Client: The target is Gp62, with this sequence: MVYRSRMNTPSQLSPFETLCLAVSLCDSQADFARRVGVSPQAASNWIKRDRRAPIEACPFVERAVDDPRVVCETLRPDYQGWVVLRQLMLRGDESLREQKELAG

The starting nanobody is: QVQLQESGGGLVQPGGSLRLSCAASGFDVDFHAMSWVRQAPEKGLEWVSTIIVMLDKIYYKDSVKGRFTVSRDNAKNTLYLQMNSLKPEDAAQYYCARTRNWDNPMTVGGIDLRGQGTQVTVSS

In silico complex, binder last:
């Protein structure tokens, strides 16, 4: 049954591919590093050695480029905390503040 | 200044070979998705090949697989398209292009830079 996979999307990007795309959306690798707030060596290590962005850098990478393909969830799909972070970011989280008040 | 310059086109007989060059300036081809596209007089732009050096991936249009090869020179910021077994159908103006479509690399969409092109003519 593997041969006739229902969803063959050849342009889906892995975490490494997403990181490389992010770099390509900047003027240079050095420009990418500057926008993200890291040294050129750190950016180089992410690409050449780690083949992924570190979890803590992902929000800064997402902010550094304005592209819906480059988001925390595509940069590090293995990290489970994005759901919580997105709820805080997208809602302004009056709901979470109200829930904490009610729980007291 | 950011630009691409194609060269190496010419007249060749069917079955012959040509090598096209694409010299880039103002940016590093290794950090971008780069495509070869072509335009014949009766057609719009047609995608031929895409190389994404950072990902070690090269894609080819089915009709050119086995006949065309993309390569690059690490030191010269230059891409090449080696075209073998040329057919009359391959005659076109060939362009080197930079594309933002990393998730859809087998298309002419997303081109944000291309050169002036180089003409390939195939005739007996």
């Amino acid at each position: 049954m593997v041969y006739r996979s229902r969803m063959n999307t050849p342009s889906q990007l892995s975490p490494f591919e997403t990181l490389c795309l992010a770099v390509s959306l900047c003027d240079s690798q050095a420009d990418f590093a500057r926008r993200v707030g890291v040294s050129p060596q750190a950016a180089s290590n992410w690409i050449k050695r780690d083949r992924r962005a570190p979890i803590e850098a992902c929000p800064f990478v997402e902010r550094a480029v304005d592209d819906p393909r480059v988001v925390c969830e595509t940069l590090r799909p293995d990290y489970q905390g994005w759901v919580v972070l997105r709820q805080l970011m997208l809602r302004g989280d009056e709901s979470l503040r109200e829930q904490k008040e009610l729980a007291g | 200044q950011v630009q691409l310059q194609e060269s190496g086109g010419g007249l060749v007989q069917p079955g012959g070979s040509l090598r096209l060059s694409c010299a880039a300036s103002g940016f590093d081809v290794d950090f971008h998705a780069m495509s070869w596209v072509r335009q014949a007089p009766e057609k719009g732009l047609e995608w031929v090949s895409t190389i994404i050096v950072m990902l070690d991936k090269i894609y080819y249009k089915d009709s050119v697989k086995g006949r065309f090869t993309v390569s690059r020179d690490n030191a010269k910021n230059t891409l090449y398209l080696q075209m073998n077994s040329l057919k009359p159908e391959d005659a076109a103006q060939y362009y080197c292009a930079r594309t933002r479509n990393w998730d859809n690399p087998m298309t002419v969409g997303g081109i944000d830079l291309r050169g002036q092109g180089t003409q390939v003519t195939v005739s007996s």

Consultant: Every structure and binding effect we discuss is computed, not measured.

Client: Numbering sequentially along each chain, round one changes the binder's methionine 54 to glycine. Is that expected to enhance or reduce affinity?

Consultant: It is expected to reduce it greatly. Met54, in CDR2, rests against the target's Cys20, and with glycine no reliable binding pose emerges. Losing the side chain probably uncovers Cys20 and loosens the loop.

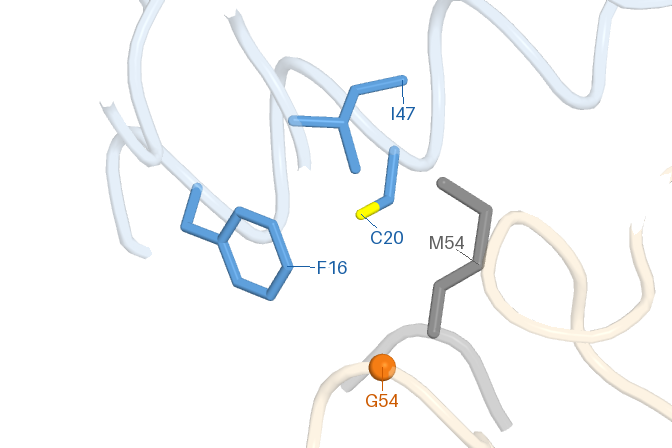
Methionine 54 to glycine near target Phe16, Cys20 and Ile47, with the old side chain gray, the new orange and target residues blue. Dashes in these pictures mark polar contacts in a single prediction; some don't hold up in repeat predictions, and the text doesn't count them.

Client: Do lysine 57 to phenylalanine and tryptophan 102 to phenylalanine together give a stronger binder, a weaker one, or no change?

Consultant: A much weaker predicted binder. Lys57 in CDR2 forms a salt bridge with target Glu17. Trp102 in CDR3 lies against the target's helical Cys20, Leu21 and Ser24, and hydrogen-bonds to that serine. The variant gives up a charge and some ring surface and cannot be placed confidently, but I can't divide the blame.

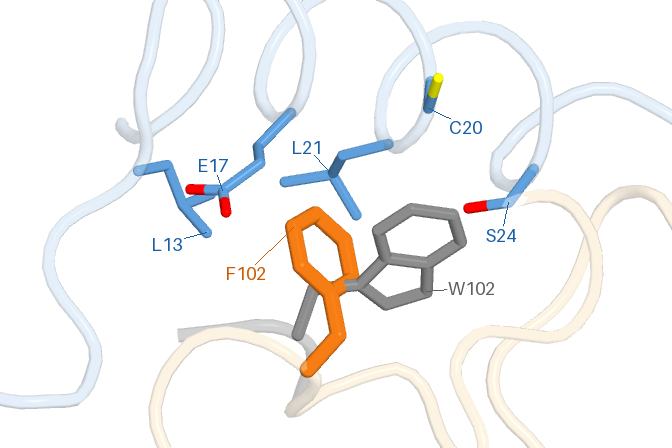
Tryptophan 102 to phenylalanine, overlaid on the earlier pose, near target Cys20, Leu21 and Ser24.

Client: Classify methionine 54 to isoleucine with tryptophan 102 to isoleucine: enhancing, neutral or detrimental?

Consultant: Detrimental to predicted affinity. Both original residues touch target Cys20, and their replacements leave the pose uncertain. A short, branched side chain may reproduce neither methionine's reach nor tryptophan's broad face.

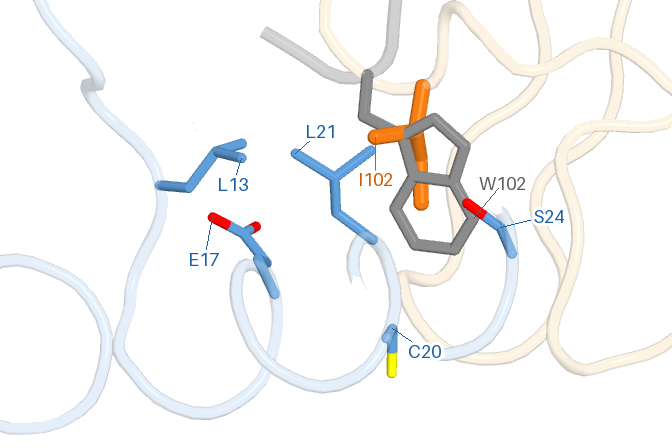
Tryptophan 102 to isoleucine near target Cys20, Leu21 and Ser24.

Client: Should aspartate 103 to histidine, with asparagine 104 to leucine, raise or lower affinity?

Consultant: They are expected to lower it sharply. In CDR3, Asp103 contacts target Leu13 and forms a salt bridge with target Arg69, while Asn104 has no consistent partner. The variant has no dependable pose. I suspect the lost negative charge, though this round doesn't isolate it.

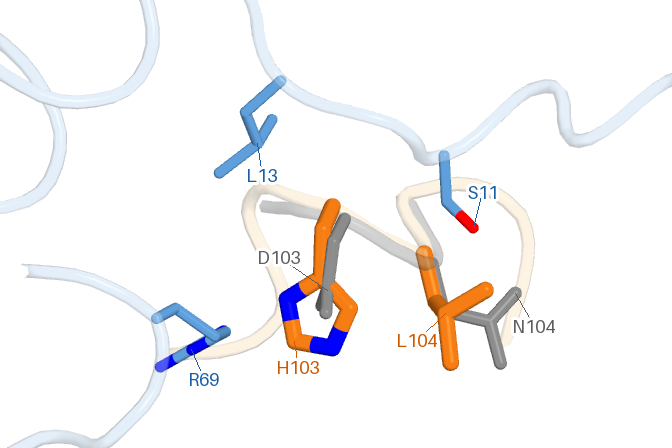
Aspartate 103 to histidine and asparagine 104 to leucine, overlaid on the earlier pose, near target Leu13 and Arg69.

Client: Where does tryptophan 102 to tyrosine fall: stronger, weaker or unchanged?

Consultant: Far weaker, by prediction, with no convincing complex. Tyrosine is aromatic and can donate a hydrogen bond, but its ring is smaller and its donor sits elsewhere. The target surface at Cys20, Leu21 and Ser24 seems to suit tryptophan's fused rings.

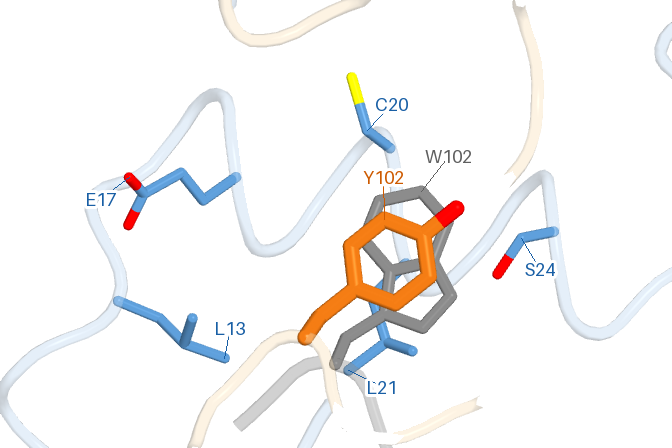
Tryptophan 102 to tyrosine near target Cys20, Leu21 and Ser24.

Client: How would you classify phenylalanine 31 to isoleucine plus leucine 55 to tryptophan?

Consultant: Detrimental to modelled binding. Phe31 in CDR1 only grazes target Val23, Ser24 and Gln29, whereas Leu55 in CDR2 nestles against target Phe16, Glu17 and Cys20. Tryptophan may be too bulky there, but with paired mutations and an unresolved pose, that is conjecture.

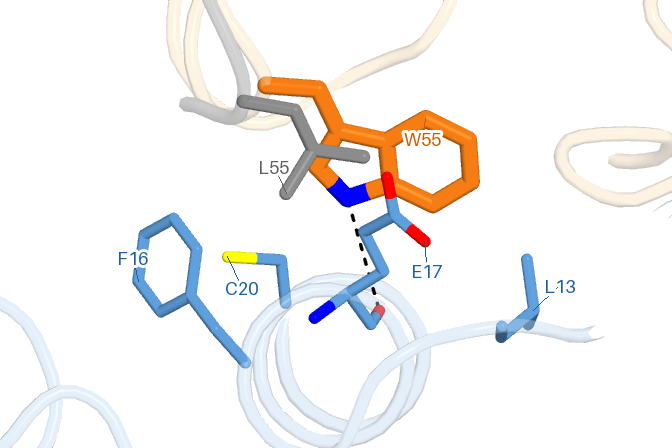
Leucine 55 to tryptophan near target Phe16, Glu17 and Cys20.

Client: Is methionine 54 to phenylalanine expected to enhance or reduce affinity?

Consultant: Expected to reduce it substantially. Methionine's contact with target Cys20 gives way to an uncertain pose. Since glycine also does poorly, this spot may need a side chain with some length but more flexibility than a ring allows.

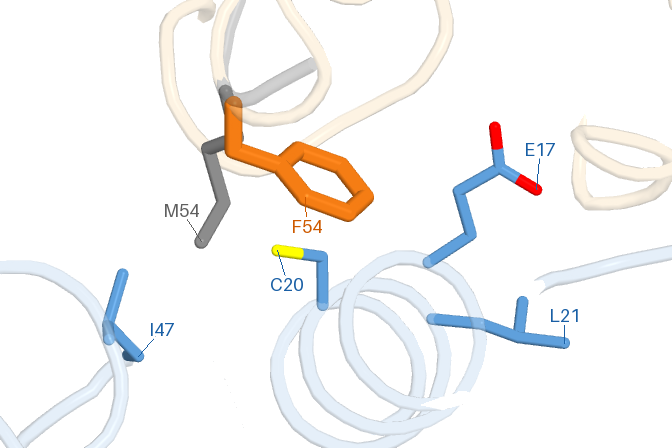
Methionine 54 to phenylalanine, overlaid on the earlier pose, near target Glu17, Cys20 and Leu21.

Client: Sort arginine 100 to histidine: stronger binder, weaker binder or no change?

Consultant: A far weaker binder, as computed. Arg100 in CDR3 hydrogen-bonds through its backbone to target Arg69, and the variant has no trustworthy placement. Histidine has the same backbone atoms, so that bond alone doesn't explain the result.

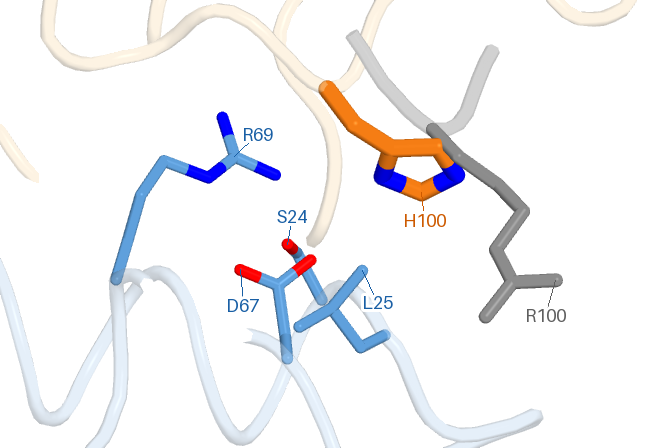
Arginine 100 to histidine near target Ser24, Leu25, Asp67 and Arg69.

Client: Is aspartate 103 to serine enhancing, neutral or detrimental?

Consultant: Strongly detrimental in the prediction. Serine is small and polar but cannot form aspartate's salt bridge with target Arg69, and no clear pose emerges. This single mutation strengthens the case for an acid here. The starting nanobody remains the best design so far.

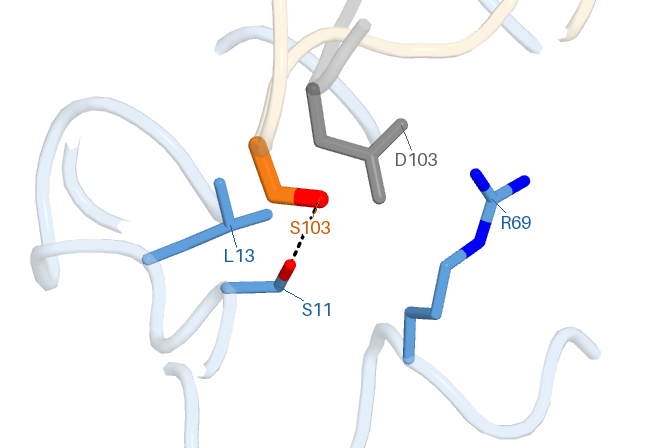
Aspartate 103 to serine near target Ser11, Leu13 and Arg69.

Client: Would you expect methionine 54 to glutamine to raise or lower affinity?

Consultant: I'd expect it to raise affinity, and Gln54 is carried forward. It sits against target Cys20 just as methionine does. Glutamine has similar length and flexibility, unlike glycine, isoleucine or phenylalanine. Its polar tip might suit a partly exposed position, but the contacts don't account for the gain.

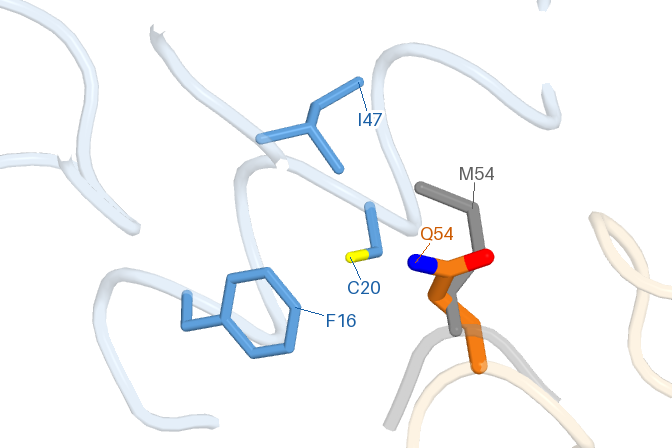
Methionine 54 to glutamine near target Phe16, Cys20 and Ile47.

Client: With Gln54 in place, does arginine 100 to histidine make the binder stronger, weaker or no different?

Consultant: Again, it is predicted to be much weaker. Here Arg100 leans on target Leu25 and keeps its backbone bond to target Arg69, although their positive charges lie close. Histidine should ease that repulsion, yet it yields no reliable pose. Arginine's long reach may matter more.

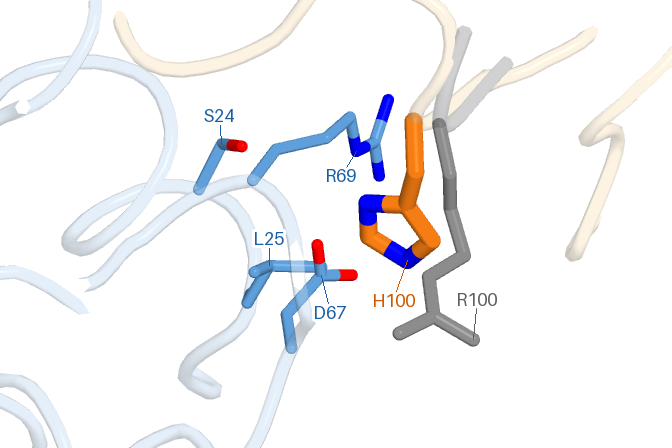
Arginine 100 to histidine in the Gln54 design, near target Ser24, Leu25 and Arg69.

Client: Classify phenylalanine 31 to isoleucine on its own.

Consultant: Enhancing for predicted affinity, so the best design so far now has Ile31 and Gln54. Phe31 only brushes target Ser24 and Gln29, while isoleucine settles against Ser28 in a target loop. Its compact, branched shape seems to fit better. That casts suspicion on Trp55 in the earlier pairing, although position 54 also differs between those rounds.

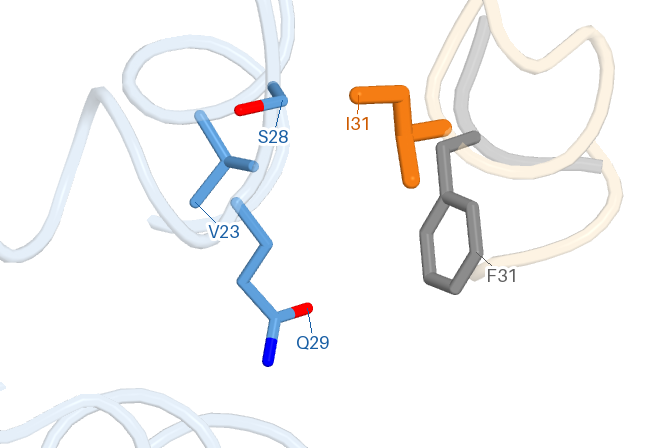
Phenylalanine 31 to isoleucine near target Val23, Ser28 and Gln29.

Client: Are isoleucine 31 to valine and arginine 100 to leucine, together, expected to enhance or reduce affinity?

Consultant: Expected to reduce it greatly. Ile31 meets target Ser28 and Arg100 meets target Leu25 and Arg69, but the variant cannot be positioned with confidence. Both replacements are shorter, and leucine also drops a charge, so either could be responsible.

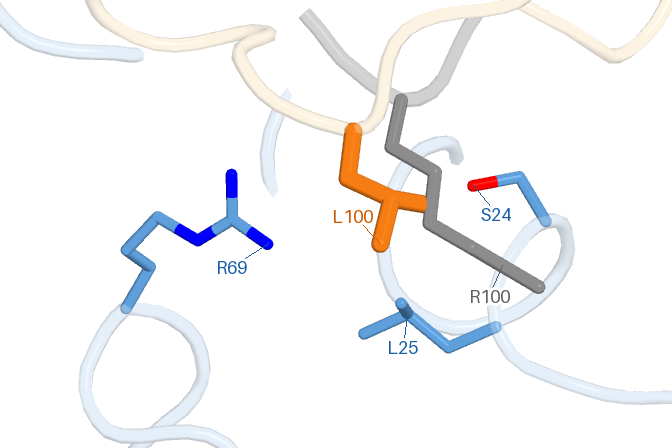
Arginine 100 to leucine near target Ser24, Leu25 and Arg69.

Client: And isoleucine 31 to valine alone: stronger, weaker or unchanged?

Consultant: Much weaker in modelled binding. The packing against target Ser28 disappears, and Val31 merely skims target Cys20, Val23 and Ser24. Valine is just one carbon smaller, which suggests that branching is not enough without isoleucine's reach.

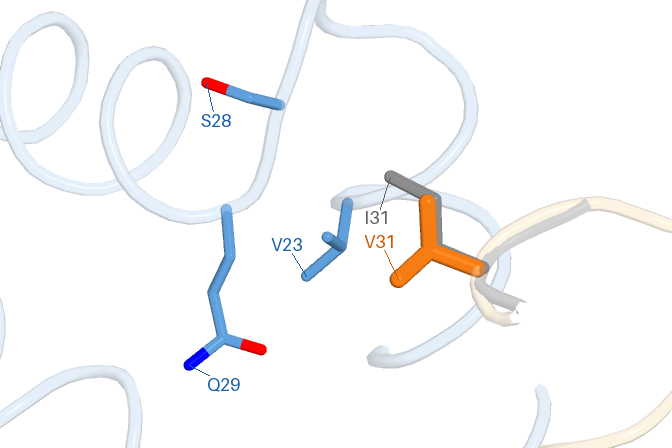
Isoleucine 31 to valine near target Val23, Ser28 and Gln29.

Client: Is isoleucine 31 to histidine enhancing, neutral or detrimental?

Consultant: Predicted to be highly detrimental. His31 trades the contact with target Ser28 for glancing ones with Ser24 and Gln29, much like phenylalanine, so flat rings seem a poor fit. The binder's Arg100 also ends up near target Arg69, possibly adding repulsion.

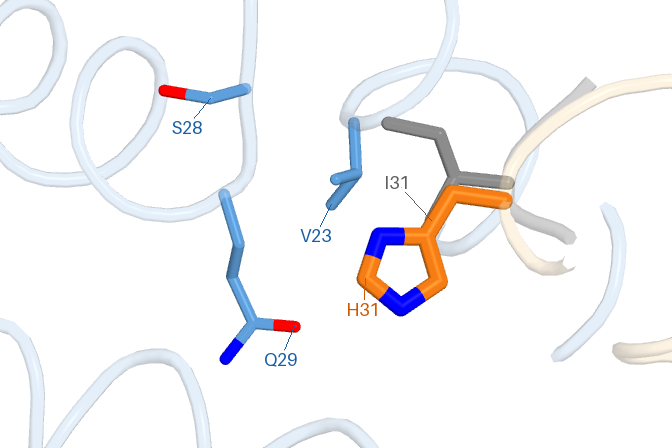
Isoleucine 31 to histidine near target Val23, Ser28 and Gln29.

Client: Which way should affinity move with isoleucine 31 to asparagine and glycine 109 to aspartate?

Consultant: It is expected to fall steeply. Asn31 loses target Ser28 and hardly reaches Ser24, and the binder's Arg100 again approaches the positive charge of target Arg69. Position 109 in CDR3 has no lasting target contact before or after. The visible loss is at 31, but replacing a glycine could also reshape CDR3.

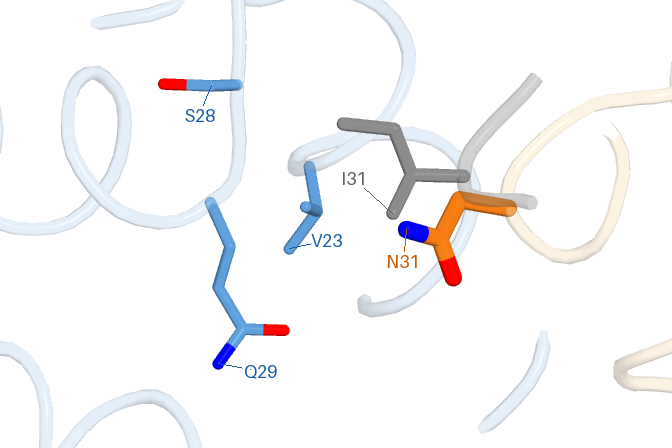
Isoleucine 31 to asparagine near target Val23, Ser28 and Gln29.

Client: Sort leucine 55 to methionine with aspartate 103 to phenylalanine: stronger, weaker or no change?

Consultant: A far weaker predicted binder, with no settled pose. Methionine may alter leucine's fit against target Phe16, Glu17 and Cys20. Phenylalanine might suit target Leu13, but it cannot keep the salt bridge to Arg69. That echoes the serine result, though the mutation at 55 may contribute.

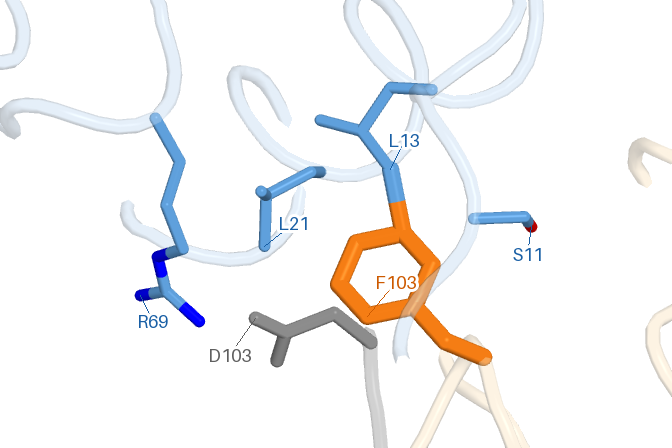
Aspartate 103 to phenylalanine near target Leu13, Leu21 and Arg69.

Client: How do you classify histidine 32 to asparagine with aspartate 103 to glutamate?

Consultant: Enhancing for computed affinity, and both are kept. In CDR1, His32 rests on target Ser24, which Asn32 only grazes. Glu103 retains the contact with target Leu13 and the salt bridge to Arg69, and now also lies against that arginine.

Elsewhere, Ile31 gains packing with target Ser24, Arg100 hydrogen-bonds to that serine's backbone, and Trp102 reaches target Leu13. The longer acid may let the loops settle while preserving the charge pair, or the smaller Asn32 may make room. Neither mutation can take the credit alone.

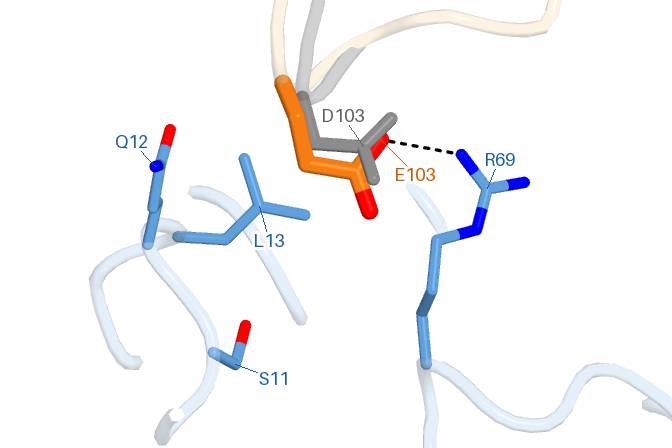
Aspartate 103 to glutamate near target Gln12, Leu13 and Arg69.

Client: Which design ranks best overall?

Consultant: The one with Ile31, Asn32, Gln54 and Glu103. It is predicted to bind far better than the start, with a confidently modelled interface. Its sequence is: QVQLQESGGGLVQPGGSLRLSCAASGFDVDINAMSWVRQAPEKGLEWVSTIIVQLDKIYYKDSVKGRFTVSRDNAKNTLYLQMNSLKPEDAAQYYCARTRNWENPMTVGGIDLRGQGTQVTVSS

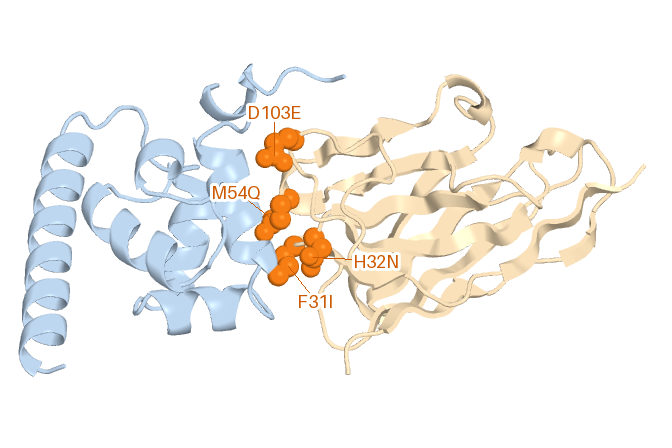
The whole final complex, with the target pale blue, the binder pale orange and side chains that differ from the start as orange spheres.

Client: What does this target want from a binder?

Consultant: The predictions favor close coverage of the target's helical surface from Phe16 to Ser24. Tryptophan at binder position 102 spreads over target Leu13, Cys20, Leu21 and Ser24. Leucine at 55 covers target Phe16, Glu17 and Cys20, and a slender, flexible side chain at 54, preferably glutamine, also meets Cys20.

Around that patch, they favor complementary charges: lysine at 57 for target Glu17, and an acid at 103 for target Arg69, best as glutamate alongside the binder's Asn32. They also favor isoleucine at 31, reaching target Val23, Ser24 and Ser28, and arginine at 100, engaging target Ser24, Leu25 and Arg69.

They argue against glycine or phenylalanine at 54, a smaller side chain at 102, an uncharged one at 103, histidine at 100, and rings or shorter side chains at 31. The case for keeping Leu55 and Lys57 is less direct, resting on their contacts and on paired mutations.